Researcher: Which surface of the target, a bacterial Appr-1-p processing domain protein, does this nanobody cover?

Target: MTTSQQIGPTRLDLLLGDITTQVVDAIVNAANSRLAGGGGVDGAIHRAGGPAIMEECRRIGHCPTGQAVATTGGLLAVKKVIHTVGPIYSGAPADAALLADCYRNSLALAARLSLRTVAFASISTGVYGYPVDDAAKIAIATVRQSVRANPAAFDEVRFVLFNERVLAAFAAALAG

Starting nanobody: EVQLVESGGGLVQAGGSLRLSCVASGITISTTFMAWYRQPPGNERDWVATIFRGSTGYADSVKGRFTVSRDNAKNTLYLQMNSLEPEDTATYYCWDNSYQIWGQGTLVTVSS

Here is the predicted structure of the unmutated complex.
Amino acid sequence: MTTSQQIGPTRLDLLLGDITTQVVDAIVNAANSRLAGGGGVDGAIHRAGGPAIMEECRRIGHCPTGQAVATTGGLLAVKKVIHTVGPIYSGAPADAALLADCYRNSLALAARLSLRTVAFASISTGVYGYPVDDAAKIAIATVRQSVRANPAAFDEVRFVLFNERVLAAFAAALAG
Amino acid sequence: EVQLVESGGGLVQAGGSLRLSCVASGITISTTFMAWYRQPPGNERDWVATIFRGSTGYADSVKGRFTVSRDNAKNTLYLQMNSLEPEDTATYYCWDNSYQIWGQGTLVTVSS
Repeated sequence: MTTSQQIGPTRLDLLLGDITTQVVDAIVNAANSRLAGGGGVDGAIHRAGGPAIMEECRRIGHCPTGQAVATTGGLLAVKKVIHTVGPIYSGAPADAALLADCYRNSLALAARLSLRTVAFASISTGVYGYPVDDAAKIAIATVRQSVRANPAAFDEVRFVLFNERVLAAFAAALAG
Repeated sequence: EVQLVESGGGLVQAGGSLRLSCVASGITISTTFMAWYRQPPGNERDWVATIFRGSTGYADSVKGRFTVSRDNAKNTLYLQMNSLEPEDTATYYCWDNSYQIWGQGTLVTVSS
């Protein structure tokens, strides 16, 4: 199973784990457009990071689907949490473009903020229903493209995946 | 260099209207996620309105009264404020999310 790739000066890694325990410059949260919190990864991040993250989310107020905003890392071992809003899966062609935008815009924001190590959860593959194999292909392709377009920006981009099924999907996308 | 400059603030009576402008330089606003925020005296900065491509969003306190828009040819973001209330008194700031940059602000004072 392929779980890493070197792209110029940037390492792309897959790992099975808990995003809230990562020691990186930024983690990327699967948020809703009202930045209101929820279950899954979003809930885990808010619980582990403490109330400062939600305080900043409330002041930001809104994040359009496909876009990304940054907050404090709170109590997490990160400089920032980047909150991105993935599509609710409908099967429409726009869903793929919006999911790609999440990865692209999160990395663009991280680069702007000089965040050199970034860890992603899998966006839209929980309750938003994006088929895992398709989402993994989009995520890997988009991150490869973004890193190649700006090779000096990142030391490492991780995908931190919560179970073996999602890990296998991302590994298959990385091999292709 | 990237710069945002707000204008159009001033003193207005309750029930009145103002139009704020935010002129951007060094960036192309048609491709960015932009927003208006306001900071009432002695308080923290609060979200007012968001625009990204054809999508807009509004804080509940201003919905129906304020309209965010832009003129891509002039590279300018607008906030049309109608039915102003004394509670709308604040310094209003323009924000570009892609570049993480604020303008200097423009003061709006609504008298009762």

Modeller: It covers a stretch running from a helix (R59, I60) through a loop (G61, H62, P64) into a strand (Q67, A68, V69), plus a helical patch of L109, R112 and L113. The nanobody's framework meets R59 through H62, CDR1 and CDR2 gather around P64, and CDR3 reaches A68 and the helical patch. Numbering is sequential along each chain, with no antibody scheme. Nothing here is measured: all structures and effects on binding are a model's predictions.

Researcher: Each step edits the best design so far, the parent. What does F52T in CDR2 do?

Modeller: The modelled interface improves, and T52 is carried forward. Threonine lies against the target's P64 and Q67 just as phenylalanine does, so a ring seems unnecessary here. The binder's W47 loses contact with the target's I60, and the contacts do not explain the gain.

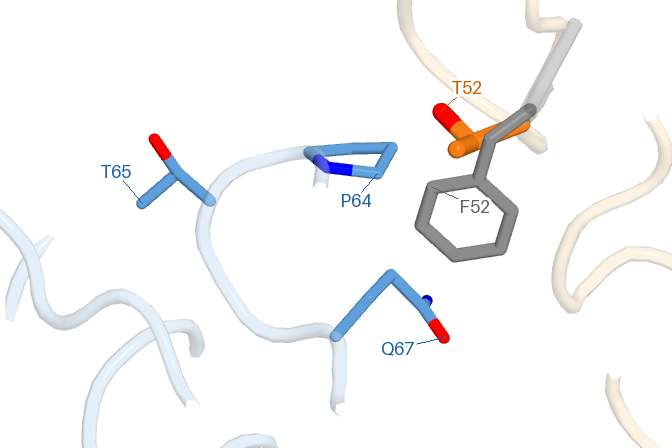
F52T, with the old side chain in gray, the new one in orange, and target residues P64, T65 and Q67 in blue. These views use one predicted model apiece and draw its polar contacts as dashes; the text counts only contacts that most of the models share.

Researcher: And Y99W, in CDR3?

Modeller: This is expected to be a stronger binder, so the parent now carries F52T+Y99W. Both rings rest against R112 on the target's helix. The larger indole may offer arginine more surface for stacking or a cation-pi interaction.

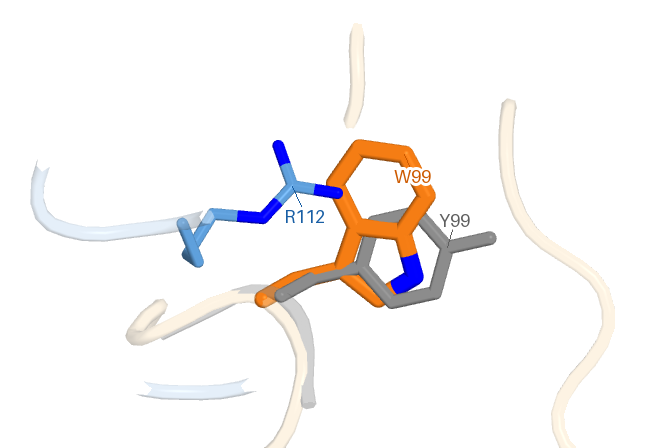
Y99W beside the target's R112.

Researcher: What about F33L in CDR1?

Modeller: The modelled interface deteriorates sharply, and the edit is dropped. The binder's F33 spans the target's P64, Q67 and V69, whereas leucine no longer reaches V69. Being hydrophobic is apparently not enough without the ring's length and flat face.

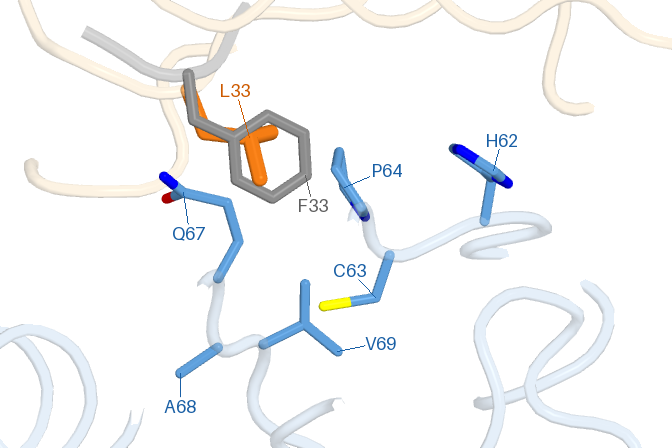
F33L with target residues H62, C63, P64, Q67, A68 and V69.

Researcher: How does S98W in CDR3 fare?

Modeller: It is less likely to bind, by the model, so serine stays. S98 only grazes the target's R112, while tryptophan presses against both A108 and R112. Elsewhere, though, the binder's W47, T50 and T52 lose their packing against the target's G61, H62 and Q67, respectively. The added bulk may shift the nanobody away from the loop.

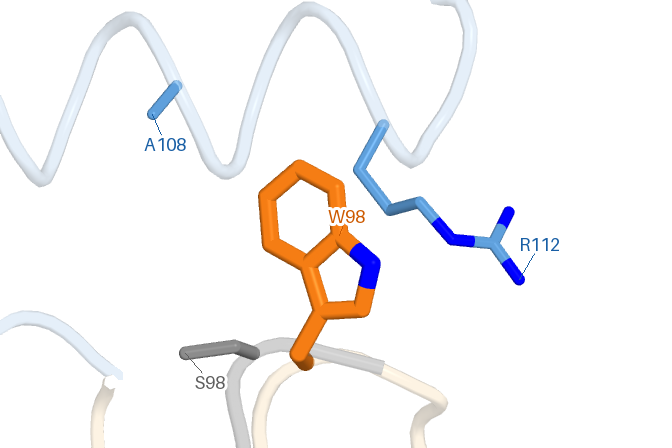
S98W near the target's A108 and R112.

Researcher: What happens with T50Q+T52V, both in CDR2?

Modeller: The pair is expected to give a much weaker binder and is discarded. In the parent, T50 hydrogen-bonds to the target's H62 and sits against H62 and P64, while T52 touches P64 and Q67. The variant cannot be placed reliably on the target. Glutamine may be too long for the space at position 50, but this step alone cannot separate the edits.

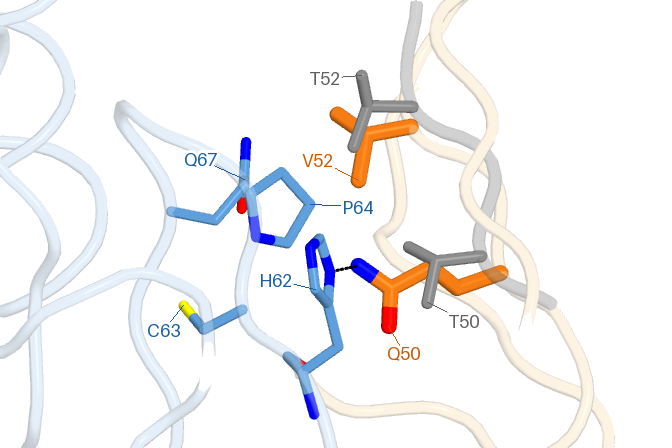
T50Q+T52V with target residues H62, C63, P64 and Q67.

Researcher: Back in CDR1, what does F33V do?

Modeller: Binding becomes far less likely, by the model, and F33 stays. No dependable binding geometry emerges, so there are no new contacts to read. Valine is shorter even than leucine and presumably cannot bridge the target's P64, Q67 and V69.

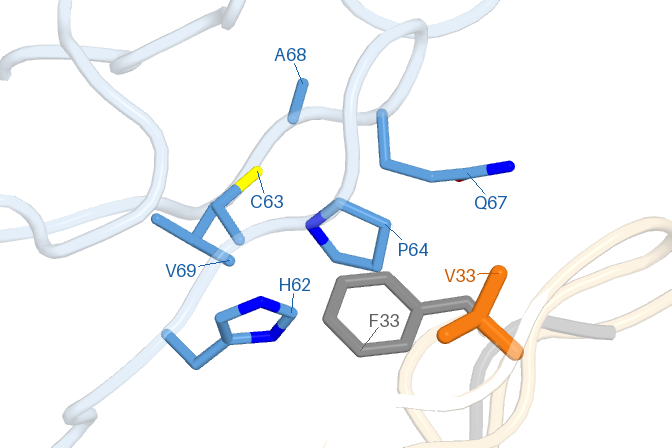
F33V, laid onto the parent's pose, with target residues H62, C63, P64, Q67, A68 and V69.

Researcher: And G57K in CDR2?

Modeller: The modelled interface deteriorates, leaving the parent unchanged. Lysine lies against the target's H62, which glycine hardly reaches, but the binder's T50 stops packing against H62, and its T52 against Q67. A flexible, charged chain may gain too little here to pay for being held in place.

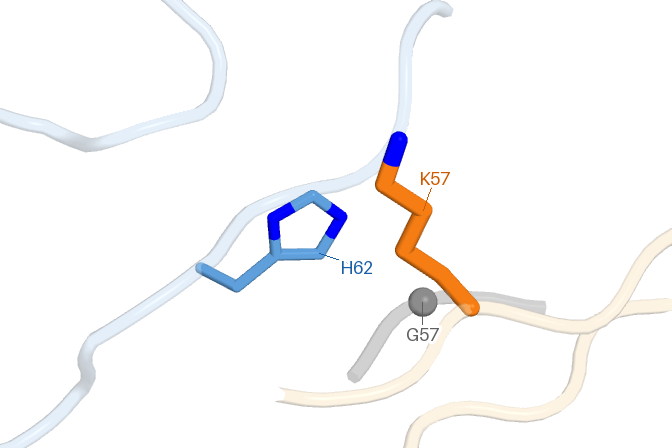
G57K next to the target's H62.

Researcher: What comes of N97I in CDR3?

Modeller: A far weaker binder is expected, and the edit is not kept. The binder's N97 hydrogen-bonds to the backbone of A68 in the target's strand. An isoleucine side chain cannot make that bond, which may be why the model finds no convincing arrangement for the complex.

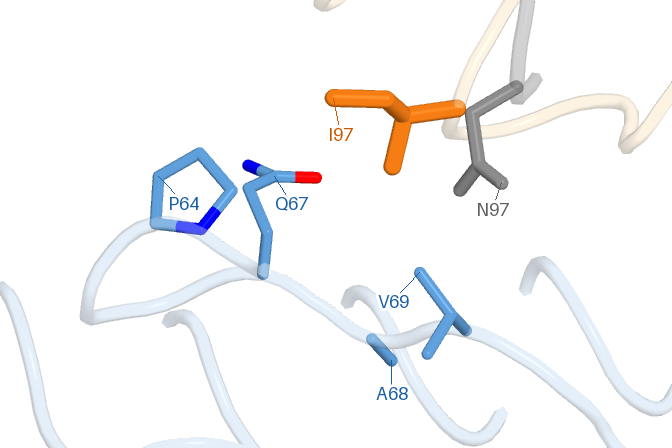
N97I with target residues P64, Q67, A68 and V69.

Researcher: And N97D, at the same position?

Modeller: It too is far less likely to bind, by the model, so N97 remains. The variant's position on the target is uncertain. Aspartate has nearly asparagine's shape, but it is charged and lacks the amide's hydrogen-bond donor. That suggests the backbone of the target's A68 needs a donor, or tolerates a nearby charge poorly.

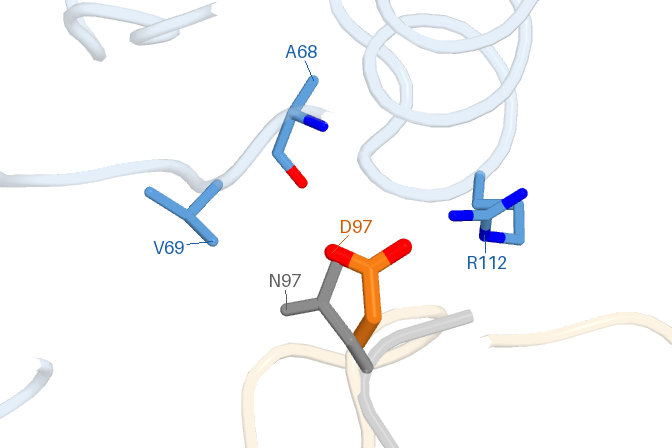
N97D with target residues A68, V69 and R112.

Researcher: What does T52V do on its own?

Modeller: The modelled interface holds about level, and the parent keeps threonine. Valine has a similar shape and meets the same target residues, P64 and Q67. The framework's E44 and W47 regain packing against the target's R59 and I60, without evident benefit. Since valine is tolerated, the setback with T50Q+T52V probably comes from T50Q, or from the combination.

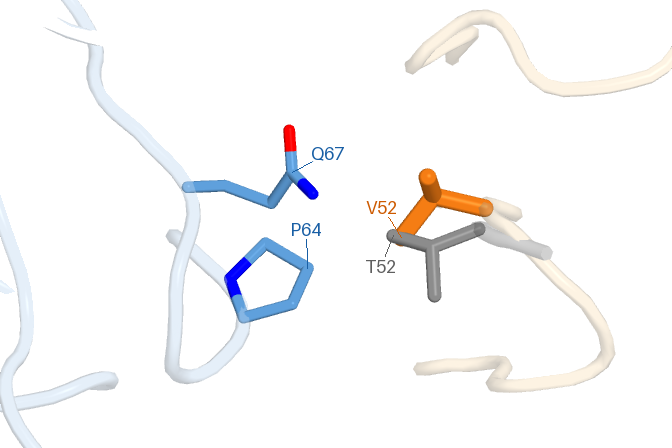
T52V beside the target's P64 and Q67.

Researcher: How about F33T+S98Y, across CDR1 and CDR3?

Modeller: The modelled interface deteriorates greatly, and neither edit is retained. The complex has no trustworthy predicted arrangement. Threonine removes the ring that covers the target's P64, Q67 and V69, and tyrosine adds bulk where serine just brushes R112. Both resemble earlier unfavorable edits, so either could contribute.

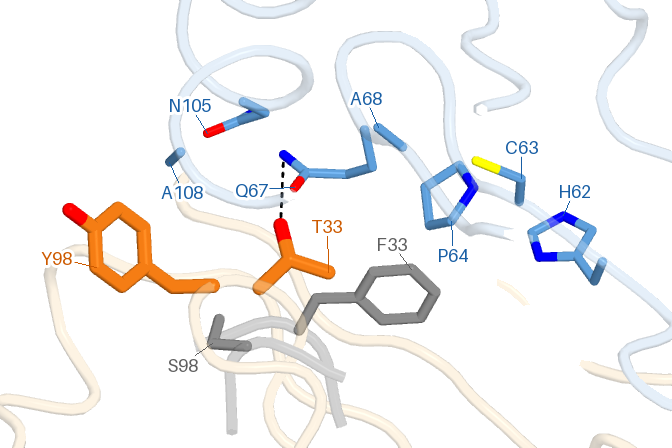
F33T+S98Y with target residues H62, C63, P64, Q67, A68, N105 and A108.

Researcher: What about T52N+W99Y, in CDR2 and CDR3?

Modeller: It is about as likely to bind as the parent, by the model, and the parent stands. Asparagine keeps the contacts with the target's P64 and Q67 and adds a hydrogen bond to Q67, while tyrosine still rests on R112. Because W99Y undoes an earlier gain, N52 may be making up the difference, though it is not tested alone.

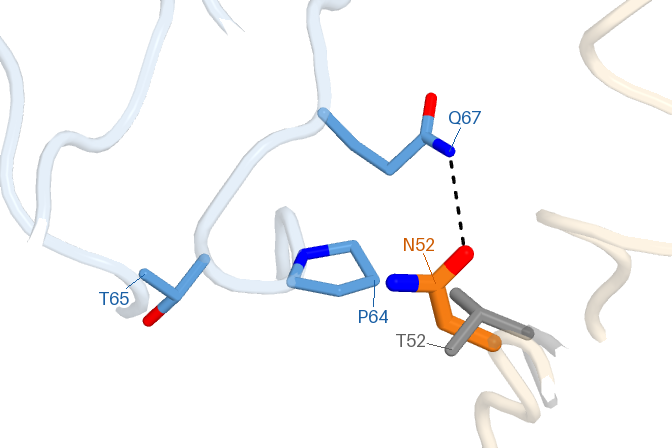
The T52N edit with target residues P64, T65 and Q67.

Researcher: What does N97F do in CDR3?

Modeller: The result is expected to be a much weaker binder and is set aside. The model cannot settle on a placement. Phenylalanine is bulky and, like isoleucine and aspartate, has no side-chain donor for the backbone of the target's A68, so the loss of that bond could explain all three outcomes.

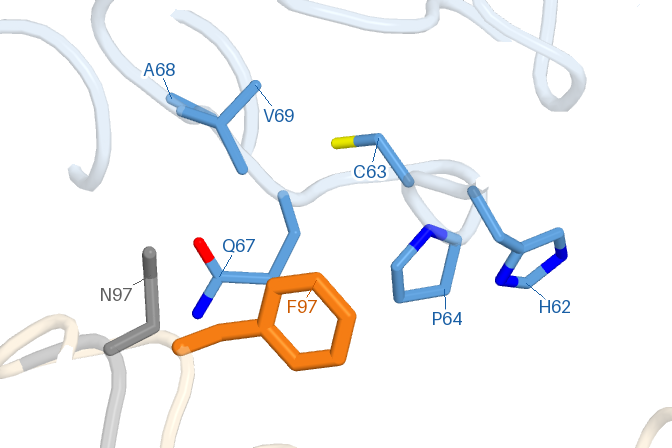
N97F with target residues H62, C63, P64, Q67, A68 and V69.

Researcher: And Q100V, further along CDR3?

Modeller: Binding is less likely, by the model, so glutamine stays. Q100 lies across the target's L109 and L113, while valine touches only L113. Reach seems to matter more than hydrophobicity here, even against leucines.

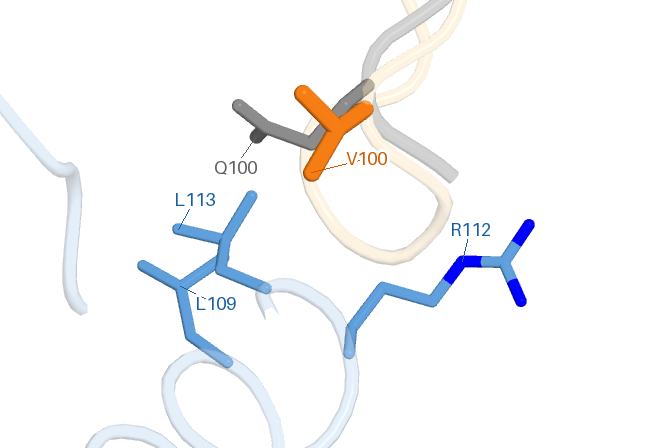
Q100V near the target's L109, R112 and L113.

Researcher: How does F33W+T50L fare, in CDR1 and CDR2?

Modeller: The modelled interface deteriorates severely, and both edits are dropped. There is no reliable structure to inspect. Tryptophan may be too large for the space F33 fills over the target's P64, Q67 and V69, and leucine cannot reproduce T50's hydrogen bond to the target's H62. The two effects cannot be told apart.

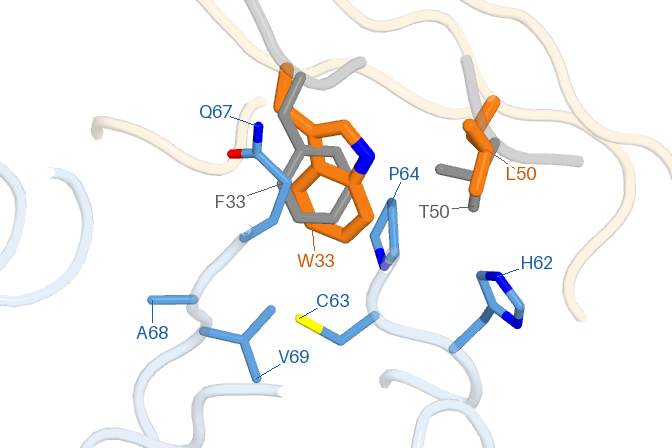
F33W+T50L with target residues H62, C63, P64, Q67, A68 and V69.

Researcher: What happens with R53G+G57Y, both in CDR2?

Modeller: The modelled interface improves, and both edits join the parent. Tyrosine settles against the target's H62 and P64, where glycine only skims H62. The binder's T52 exchanges its packing against the target's Q67 for a hydrogen bond, and T50 no longer packs against H62. A flat ring plausibly suits histidine and proline better than lysine does. Position 53 has no persistent target contact before or after, but glycine could alter how CDR2 bends, so neither edit gets sole credit.

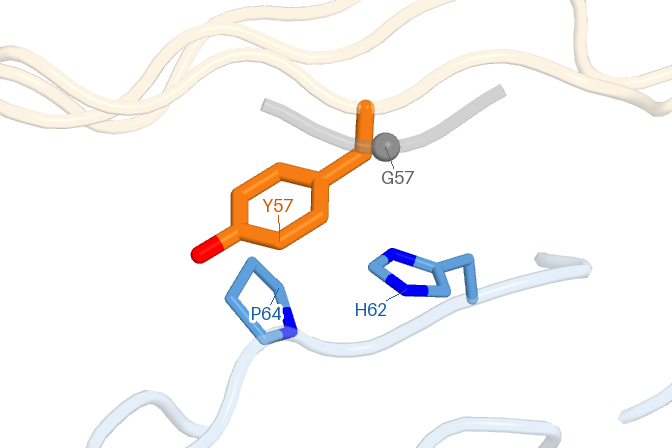
The G57Y edit beside the target's H62 and P64.

Researcher: Which design is best overall?

Modeller: The one carrying F52T+R53G+G57Y+Y99W. It is expected to be a far stronger binder than the starting nanobody, and its interface is predicted with confidence.

Final nanobody: EVQLVESGGGLVQAGGSLRLSCVASGITISTTFMAWYRQPPGNERDWVATITGGSTYYADSVKGRFTVSRDNAKNTLYLQMNSLEPEDTATYYCWDNSWQIWGQGTLVTVSS

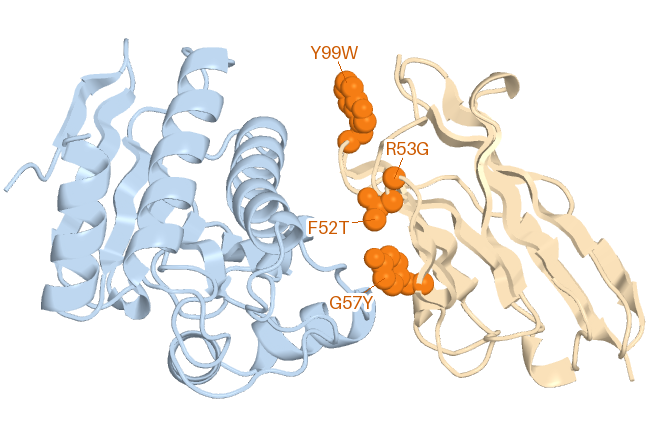
The whole final complex, with the target in pale blue, the binder in pale orange, and side chains that differ from the start as orange spheres.

Researcher: So what does this target want from a binder?

Modeller: The predictions most clearly favor keeping the binder's F33, whose ring spans the target's P64, Q67 and V69, and N97, whose amide meets the backbone of A68. Every variant that replaces either fares far worse.

Against the target's loop and Q67, they favor threonine at binder position 50, a compact residue such as threonine or valine at 52, and tyrosine at 57, seen only together with glycine at 53. Against the helical patch, they favor tryptophan at 99 for R112 and glutamine's reach at 100 for L109 and L113. In the framework, Y37 hydrogen-bonds to the backbone of the target's I60 and W47 covers G61 and H62, though no step tests either. The starting salt bridges from the binder's E44 and D46 to the target's R59 are absent from the final interface.

The predictions argue against shrinking binder positions 33 or 100, losing the amide at 97, and placing tryptophan at 98 or lysine at 57, where a new local contact comes with the loss of others across the interface.